# Fitting a small protein between two strands of a RecS helicase

Some binding sites are pockets. This one is closer to an open sheet: two strands offer unpaired backbone, greasy side chains lie between and beside them, and charges of both signs ring the edges. A binder has to pair its own backbone with those strands, cover the grease, and put the right charge beside each charged neighbor.

The target is a probable ATP-dependent DNA helicase RecS from Montipora, possibly one domain of it. Helicases of this kind use ATP to unwind DNA. The binder is a 76-residue miniprotein. Everything here, structures and outcomes alike, is a computer's estimate; nothing has been measured in a lab.

Target sequence: MSTNPSFESDLPEALDRSLSSFPEVKSLKAEQRLVIEKVVHGRDVFAQLPTGFGKSLTFQILPPLCKCLKSMGHNFPSKPLVVIVSPLLSIMEDQVKWLRSWGFAAAYIGESNGNERSIIHGQGNFNFVYASPEYLAGDSRFRDMFSQDFYRKNTVAIVCDEVHTVVDW

Starting design: MSDENYIRIIIAYDSDEGEFSEVSEKMIKKLSEIGEIEPIETDNVLIVKFDEEKLLEKQNIDLFEFLVEVFEIFRQ

Predicted complex (target, then binder):
């Protein structure tokens, strides 16, 4: 992703618009903003944040943010998504439920309602896909899904989310 | 997609303030082996540029194998 003067002037507005998708968030904290800004400028990030700080927002904002930036004429995917690797099923279930309640297409691999097949085959137009770390190590279908057009063209980030945190901003 | 990689890596870790040193030091060491770490305005965020060719060349592993190693650091 490149930077230019119109991108820098558009980014604050895109951030403000994207926050409206998250009902209980009024503004970004400094470290949240730093992470988000570096990611959309094409950088990878390691962030260690206090428990309850709102770490999830740093990556959950990316699909609506990138879609907003795309609508402003910037070079972002047309169907942006984030893949989140999270260690606990209960966390993934809670995050997916909250994201759905805010209007996002979210799912996790292993969900009993057939979403796993849609995820693996690049169907369903998801904004968020959660998976446990075990899929990184041993599931060839998970590795192969990133070669599919949907994921190759639209995945903004892969997130290693080592947390015991419920949704908290 | 022009010449930029859209897929970013975000490693997000919850920590109470008093426990920052050991896991973060191991992570910083791991990241410095395969990428450029830039100075940051805070101690809590590191900016990295991964290079998949360096992963394959220097460690003979792909990105997913690297991410498994990242999760193993958290579990120690």
């Amino acid at each position: 992703m490149s930077t230019n003067p119109s991108f820098e002037s558009d980014l604050p507005e895109a951030l403000d618009r994207s926050l409206s998708s998250f009902p209980e968030v009024k503004s970004l904290k400094a470290e949240q903003r730093l992470v988000i800004e570096k990611v959309v400028h094409g950088r990878d990030v390691f962030a260690q944040l206090p428990t309850g700080f709102g770490k999830s927002l740093t990556f959950q904002i990316l699909p609506p943010l990138c879609k907003c930036l795309k609508s402003m004429g910037h070079n972002f995917p047309s169907k942006p998504l984030v893949v989140i690797v999270s260690p606990l099923l209960s966390i993934m279930e809670d995050q997916v439920k909250w994201l759905r309640s805010w209007g996002f297409a979210a799912a996790y691999i292993g969900e009993s309602n057939g979403n796993e097949r849609s995820i693996i085959h690049g169907q369903g137009n998801f904004n968020f896909v959660y998976a446990s770390p075990e899929y990184l190590a041993g599931d060839s279908r998970f590795r192969d899904m990133f070669s599919q057009d949907f994921y190759r063209k639209n995945t903004v980030a892969i997130v290693c989310d080592e947390v015991h945190t419920v949704v908290d901003w | 997609m022009s010449d930029e990689n859209y897929i970013r890596i975000i490693i997000a870790y919850d920590s109470d303030e008093g426990e920052f040193s050991e896991v973060s030091e191991k992570m910083i060491k791991k990241l410095s082996e395969i990428g450029e770490i830039e100075p940051i305005e805070t101690d809590n965020v590191l900016i990295v540029k991964f290079d998949e060719e360096k992963l394959l060349e220097k460690q003979n592993i792909d990105l997913f194998e690297f991410l498994v190693e990242v999760f193993e650091i958290f579990r120690q």

In the starting model, the binder's strand 1 (R8 to S15) pairs with two target strands, one around D44 to L49 and the other around V156 to E162. The binder's strand 3 pairs with D44, F46 and Q48. Helix 1 covers the target's F46, and helix 3 lies over a greasy patch around L136. This design is the first reference.

## Helix 3, strand 1 and the loop before it

The first design carries E65->R. E65 sits on helix 3 and only grazes the target's R143.

Is E65->R likely to be harmful to binding?

Result: No, likely neutral, and the reference stays. R65 also only grazes R143. With so little contact on either side of the change, reversing the charge probably has little to act on.

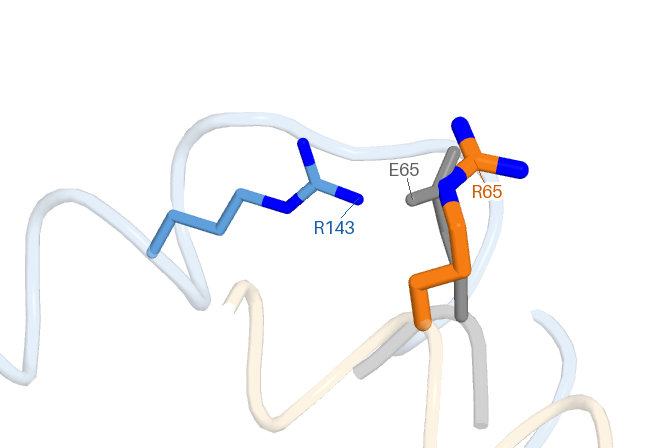
E65->R beside the target's R143, with the old side chain in gray, the new one in orange and the target in blue. The close-ups each come from a single predicted structure, whose polar contacts are dashed; the text follows the consensus of the predictions, so the two can differ.

The next design pairs Y13->E with L31->R. Y13, on strand 1, pairs with the target's A47 and L49 and rests against Q48 and E162. L31, on helix 1, covers F46.

Will the target be bound less tightly after Y13->E and L31->R?

Result: Yes, much less tightly, by prediction, so the reference stays. E13 keeps its backbone pairing and reaches H164, but loses Q48 and E162. R31 touches nothing steadily. A likely reason is that both mutations trade greasy or aromatic surface for charge, though the two can't be separated.

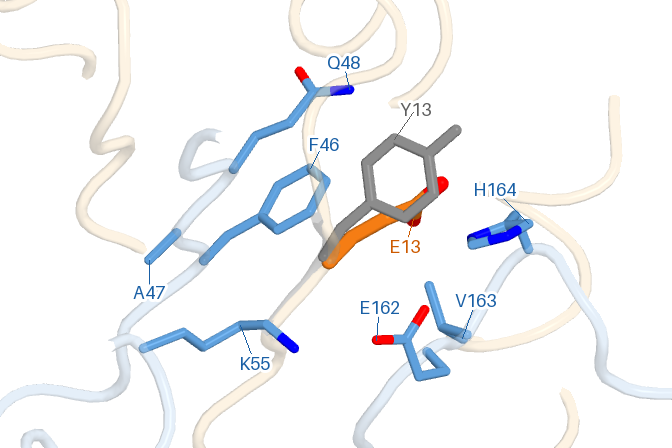
Y13->E among the target's F46, A47, Q48, K55, E162, V163 and H164.

I7->F changes the loop leading into strand 1, where I7 rests against the target's T155 and I158.

Briefly: I7->F and binding?

Result: No predicted effect; the reference stays. F7 keeps both contacts and adds V156. One greasy side chain replaces another, which may be why little changes.

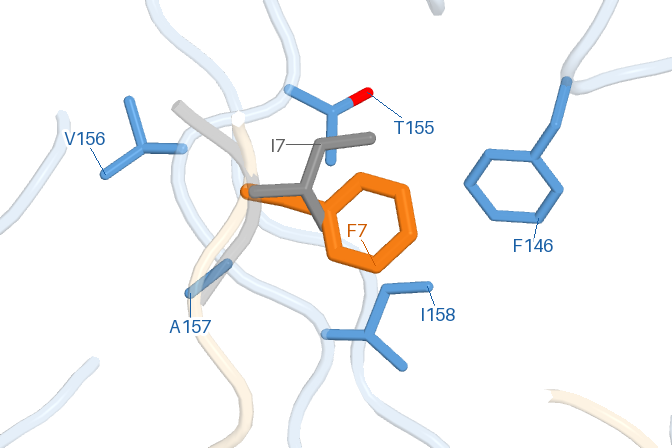
I7->F near the target's F146, T155, V156, A157 and I158.

F64->Y and F74->Y come together on helix 3. F64 nestles among L136, F142, R143 and F146 of the target, while F74 touches E162.

Are F64->Y and F74->Y likely to be harmful to binding?

Result: No, likely neutral, and the reference stays. Yet both tyrosines lose steady contact with the target, and the binder's F20 moves from Q48 to E31 and P50. The contacts don't explain why the prediction holds level.

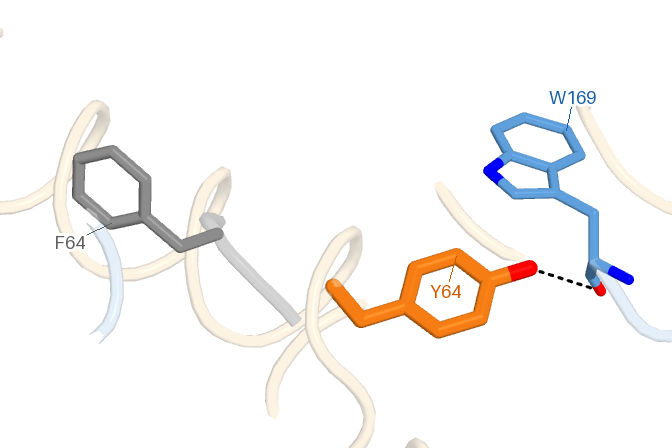
F64->Y with the target's W169, the old binder laid onto the new pose.

## Strands 3 and 1 around the target's F46

L46->A shortens a side chain on strand 3. L46 pairs with the target's F46 through the backbone and also rests against it.

Will the target be bound less tightly after L46->A?

Result: No, more tightly, by prediction, and this design becomes the reference. A46 keeps both contacts with F46. Elsewhere, the binder's Y13 now reaches F46 and H164. The smaller side chain may simply suit the space beside a bulky phenylalanine.

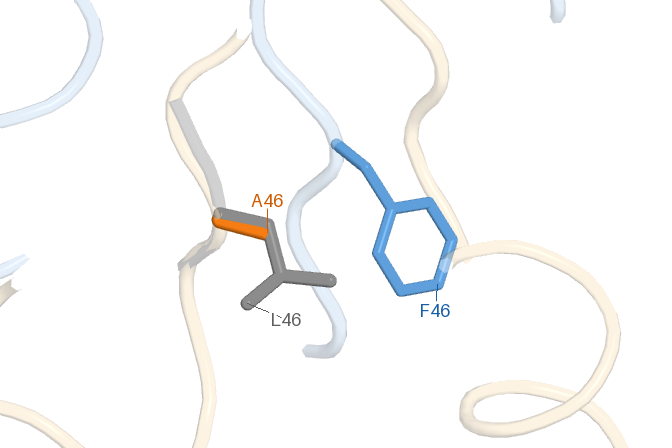
L46->A against the target's F46.

I11->R and F20->L are made together. I11, in the middle of strand 1, pairs with the target's V45 and A47 and covers F46 and C160. F20, in the following loop, touches F46 and Q48.

Briefly: I11->R, F20->L and binding?

Result: Impairs it badly, by prediction; the reference stays. The model gives no trustworthy placement for this binder, so its new contacts can't be read. A charged arginine in place of a greasy isoleucine is a plausible cause, but F20->L came with it.

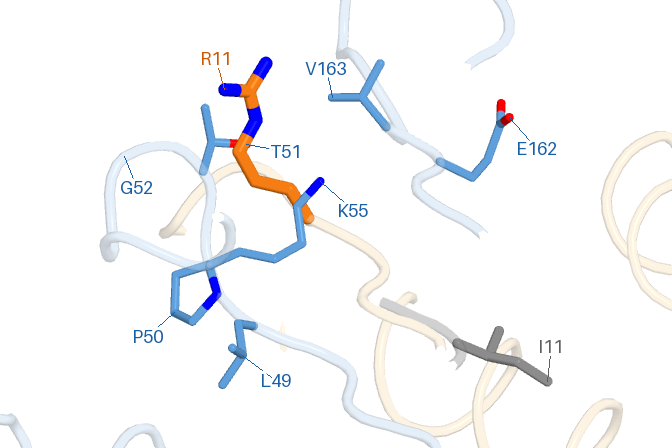
I11->R laid onto the earlier design's pose, with the target's L49, P50, T51, G52, K55, E162 and V163.

## Strand 1 with helices 1 and 3

D14->E and M27->I come next. D14, near the end of strand 1, forms a salt bridge with the target's K55, touches V163, and pairs with E162 and H164. M27, on helix 1, covers F46.

Are D14->E and M27->I likely to be harmful to binding?

Result: No, likely beneficial, and the pair enters the reference. E14 gives up K55 but hydrogen-bonds to T51 and T165, while I27 still covers F46. The longer acid's extra reach may help, though the gain can't be assigned to either mutation.

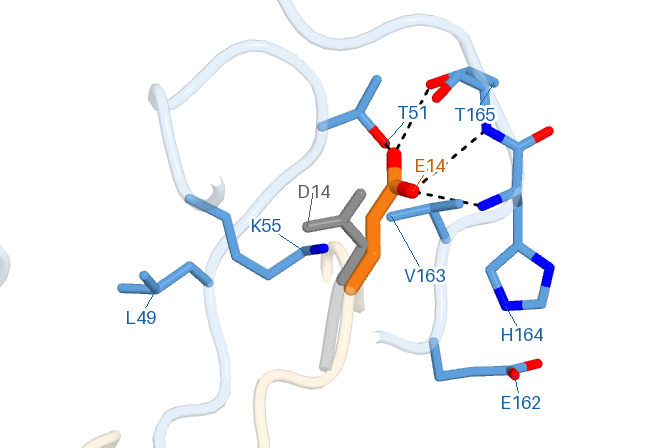
D14->E among the target's L49, T51, K55, E162, V163, H164 and T165.

Now E14->H is joined by L67->W. E14 has the contacts just described, and L67, on helix 3, covers the target's L136, I158 and C160.

Will the target be bound less tightly after E14->H and L67->W?

Result: Yes, much less tightly, by prediction; the reference stays. H14 keeps T51 and hydrogen-bonds to E162, but loses T165. W67 makes no steady contact, perhaps because so large a side chain doesn't fit where leucine did.

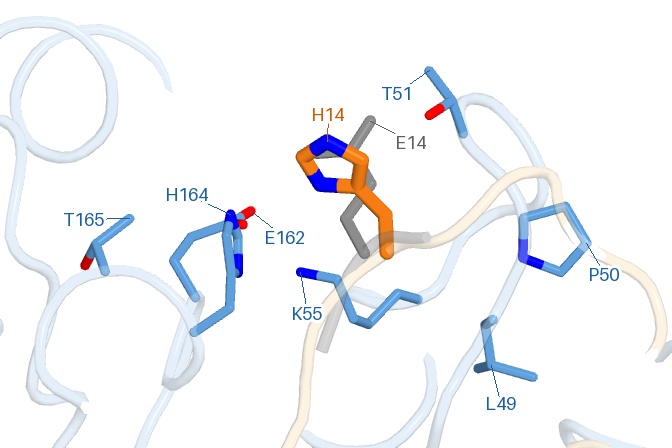
E14->H among the target's L49, P50, T51, K55, E162, H164 and T165.

A12->S is a small change on strand 1. A12 pairs with the target's C160 and E162 and touches K55.

Briefly: A12->S and binding?

Result: No predicted effect, so the reference stays. S12 keeps the backbone pairing and touches F59 instead of K55, which E14 now contacts. The two side chains are close in size, which probably explains the tie.

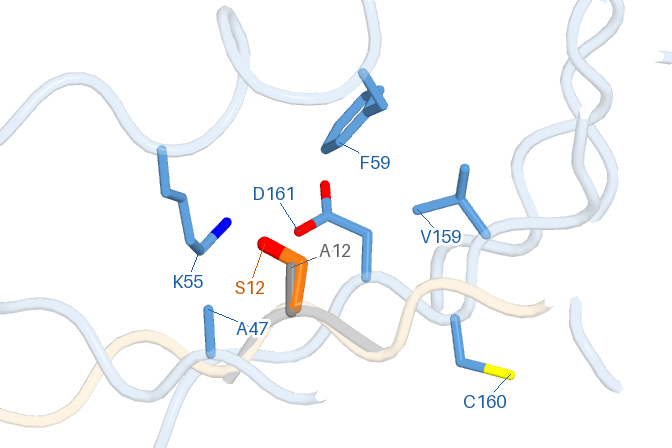
A12->S near the target's A47, K55, F59, V159, C160 and D161.

I27->V and L67->K return to the two helices. I27 covers F46, and L67 covers L136, I158 and C160.

Are I27->V and L67->K likely to be harmful to binding?

Result: Yes, likely very harmful, and the reference stays. V27 still covers F46 and adds V163 and V167. K67 finds a salt bridge with the target's D44 but leaves the greasy patch. Losing that cover is the likelier cause, though the mutations weren't tried apart.

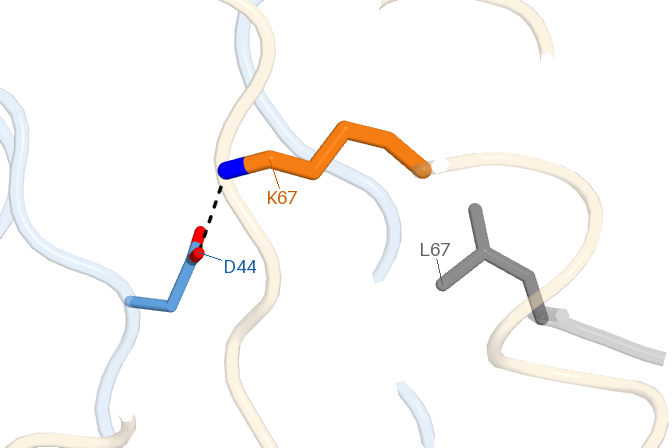
L67->K with the target's D44, the old binder laid onto the new pose.

E14->K tests position 14 alone. E14 hydrogen-bonds to T51 and T165, pairs with E162, and touches V163 and H164.

Will the target be bound less tightly after E14->K?

Result: Yes, much less tightly, by prediction; the reference stays. K14 keeps only its contact with T51. The likely reason is charge: the target's K55 is close by, and a second lysine should be unwelcome there.

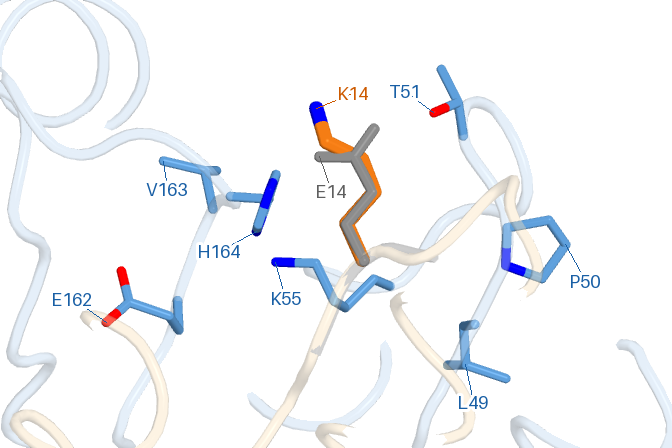
E14->K among the target's L49, P50, T51, K55, E162, V163 and H164.

Y13->H is paired with I47->M. Y13 pairs with A47 and L49 and covers F46, Q48 and E162. I47, on strand 3, touches the target's K38, R43 and V45.

Briefly: Y13->H, I47->M and binding?

Result: Impairs it, by prediction, and the reference stays. H13 keeps most of its contacts and swaps its packing against E162 for a hydrogen bond. M47 keeps only K38. The lost packing may matter, but the mutations share the blame.

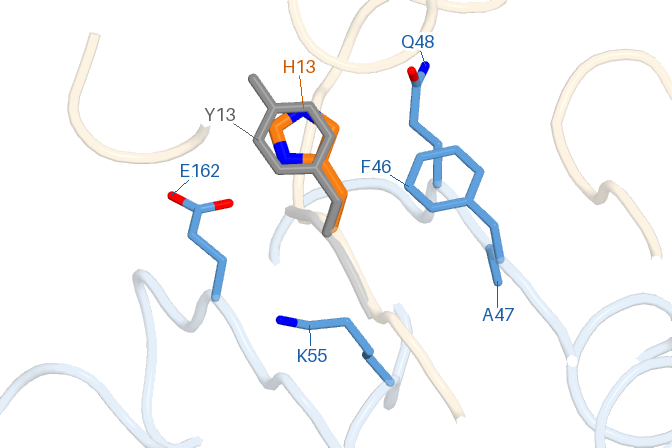
Y13->H near the target's F46, A47, Q48, K55 and E162.

## The loops and strand 3

S21->D and F50->I are made together. S21, in the loop before helix 1, hydrogen-bonds to the target's Q48 through its backbone. F50, on strand 3, only skims D44.

Are S21->D and F50->I likely to be harmful to binding?

Result: No, likely beneficial, and the reference now includes both. D21 keeps its backbone bond to Q48. I50 rests against D44 and bonds to it through its backbone. The smaller side chain may settle better there, but the credit stays shared.

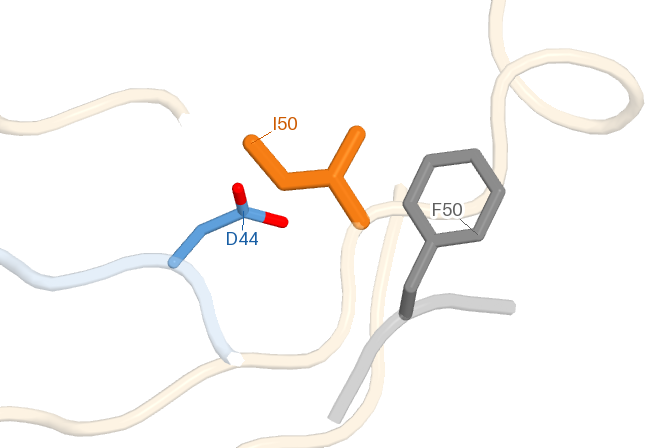
F50->I against the target's D44.

D62->E lengthens an acid in the loop before helix 3. D62 forms a salt bridge with the target's R143.

Will the target be bound less tightly after D62->E?

Result: Yes, much less tightly, by prediction, so the reference stays. E62 makes no steady contact, and E14 also loses T51 and H164. Since the charge is unchanged, the extra length is the likely culprit.

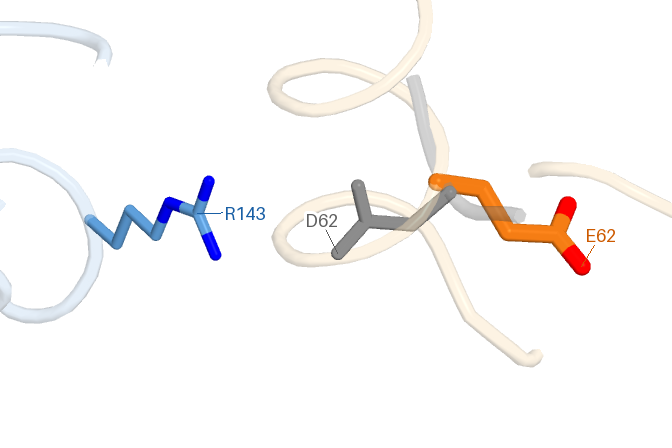
D62->E beside the target's R143.

## Helices 1 and 3 with strand 3

I27->P and F71->L come together. I27 covers F46 from helix 1. F71, on helix 3, covers the target's V85, P133, L136 and C160.

Briefly: I27->P, F71->L and binding?

Result: Impairs it badly, by prediction; the reference stays. P27 hardly meets F46, and L71 keeps only C160 while adding E162. Proline tends to disrupt helices, so it is a fair suspect, but not an isolated one.

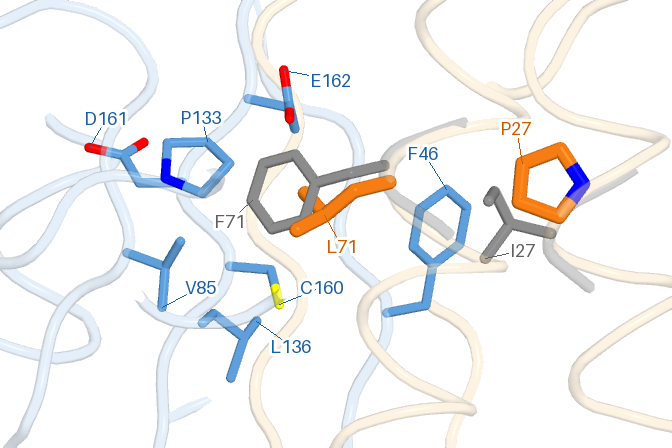
I27->P and F71->L with the target's F46, V85, P133, L136, C160, D161 and E162.

V48->A is combined with F71->M. V48, on strand 3, pairs with the target's D44 and rests against it; F71 has the contacts above.

Are V48->A and F71->M likely to be harmful to binding?

Result: No, likely neutral, and the reference stays. A48 keeps its pairing but not its packing. M71 loses L136, keeps V85, P133 and C160, and adds E162. A long, greasy methionine probably covers enough of the patch.

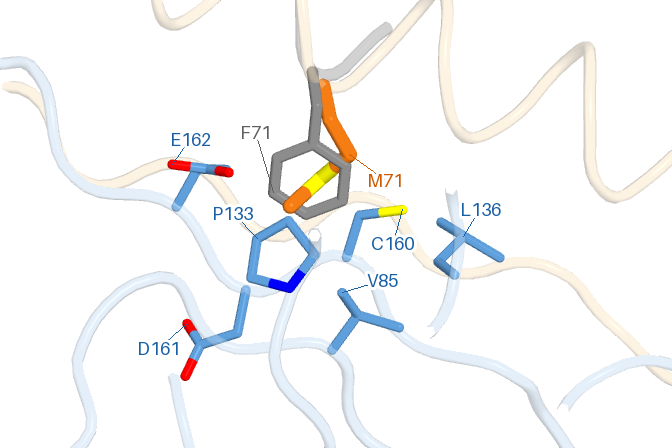
F71->M near the target's V85, P133, L136, C160, D161 and E162.

V48->A also appears with V45->I. V45, on strand 3, covers the target's E31, L34 and V35, and V48 meets D44 as before.

Will the target be bound less tightly after V45->I and V48->A?

Result: No, equally tightly, by prediction, so the reference stays. I45 keeps all three contacts and adds A47, while A48 again keeps only the pairing. Both positions stay greasy, which may be why the change is absorbed.

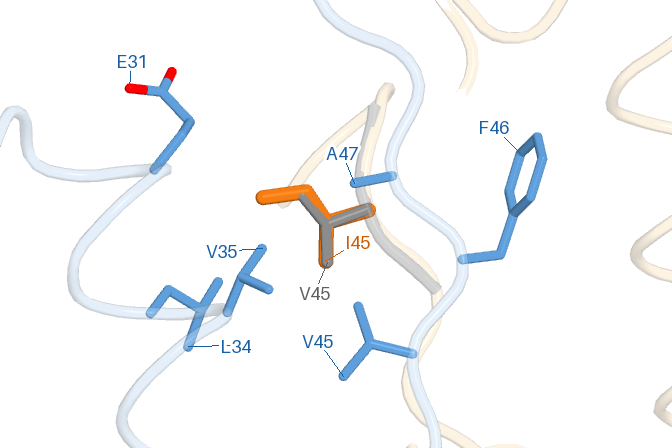
V45->I among the target's E31, L34, V35, V45, F46 and A47.

The best design overall is therefore the one carrying D14->E, S21->D, M27->I, L46->A and F50->I. It is predicted to bind far better than the start.

Final design: MSDENYIRIIIAYESDEGEFDEVSEKIIKKLSEIGEIEPIETDNVAIVKIDEEKLLEKQNIDLFEFLVEVFEIFRQ

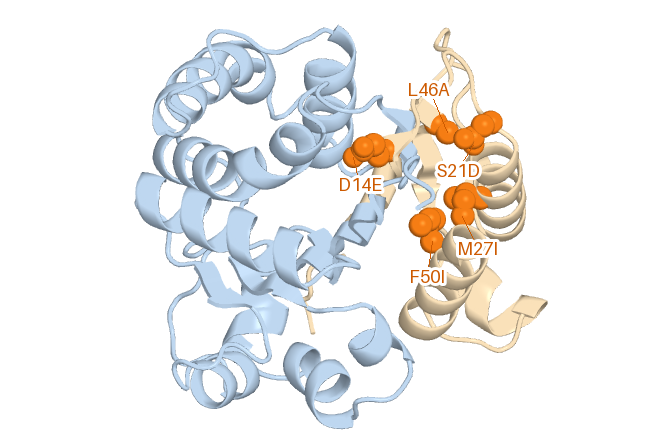
The whole final complex, target in pale blue and binder in pale orange, with the side chains that differ from the start as orange spheres.

## What this target wants from a binder

The predictions favor a strand 1 that pairs with both target strands, with tyrosine at 13 and an acid at 14. Lysine alone at 14 is predicted to be very costly, and histidine fares badly too, though alongside L67->W. Both replacements for Y13 also lose ground, each with a partner mutation.

Beside the target's F46, a small alanine at 46 is favored on its own evidence. Isoleucine at 27 and at 50 belongs to winning pairs, so its support is shared. On helix 3, leucine at 67 looks worth keeping: tryptophan and lysine both go with large predicted losses, again in company. Position 71 seems to accept methionine as well as phenylalanine.

At the rim, D62 suits the target's R143, and even glutamate is predicted to be a poor substitute. Positions 7, 12 and 65 tolerate the single changes tried. The main things to avoid are positive charge at 14, a longer acid at 62 and, more tentatively, charge or excess bulk where helix 3 covers grease and proline within helix 1.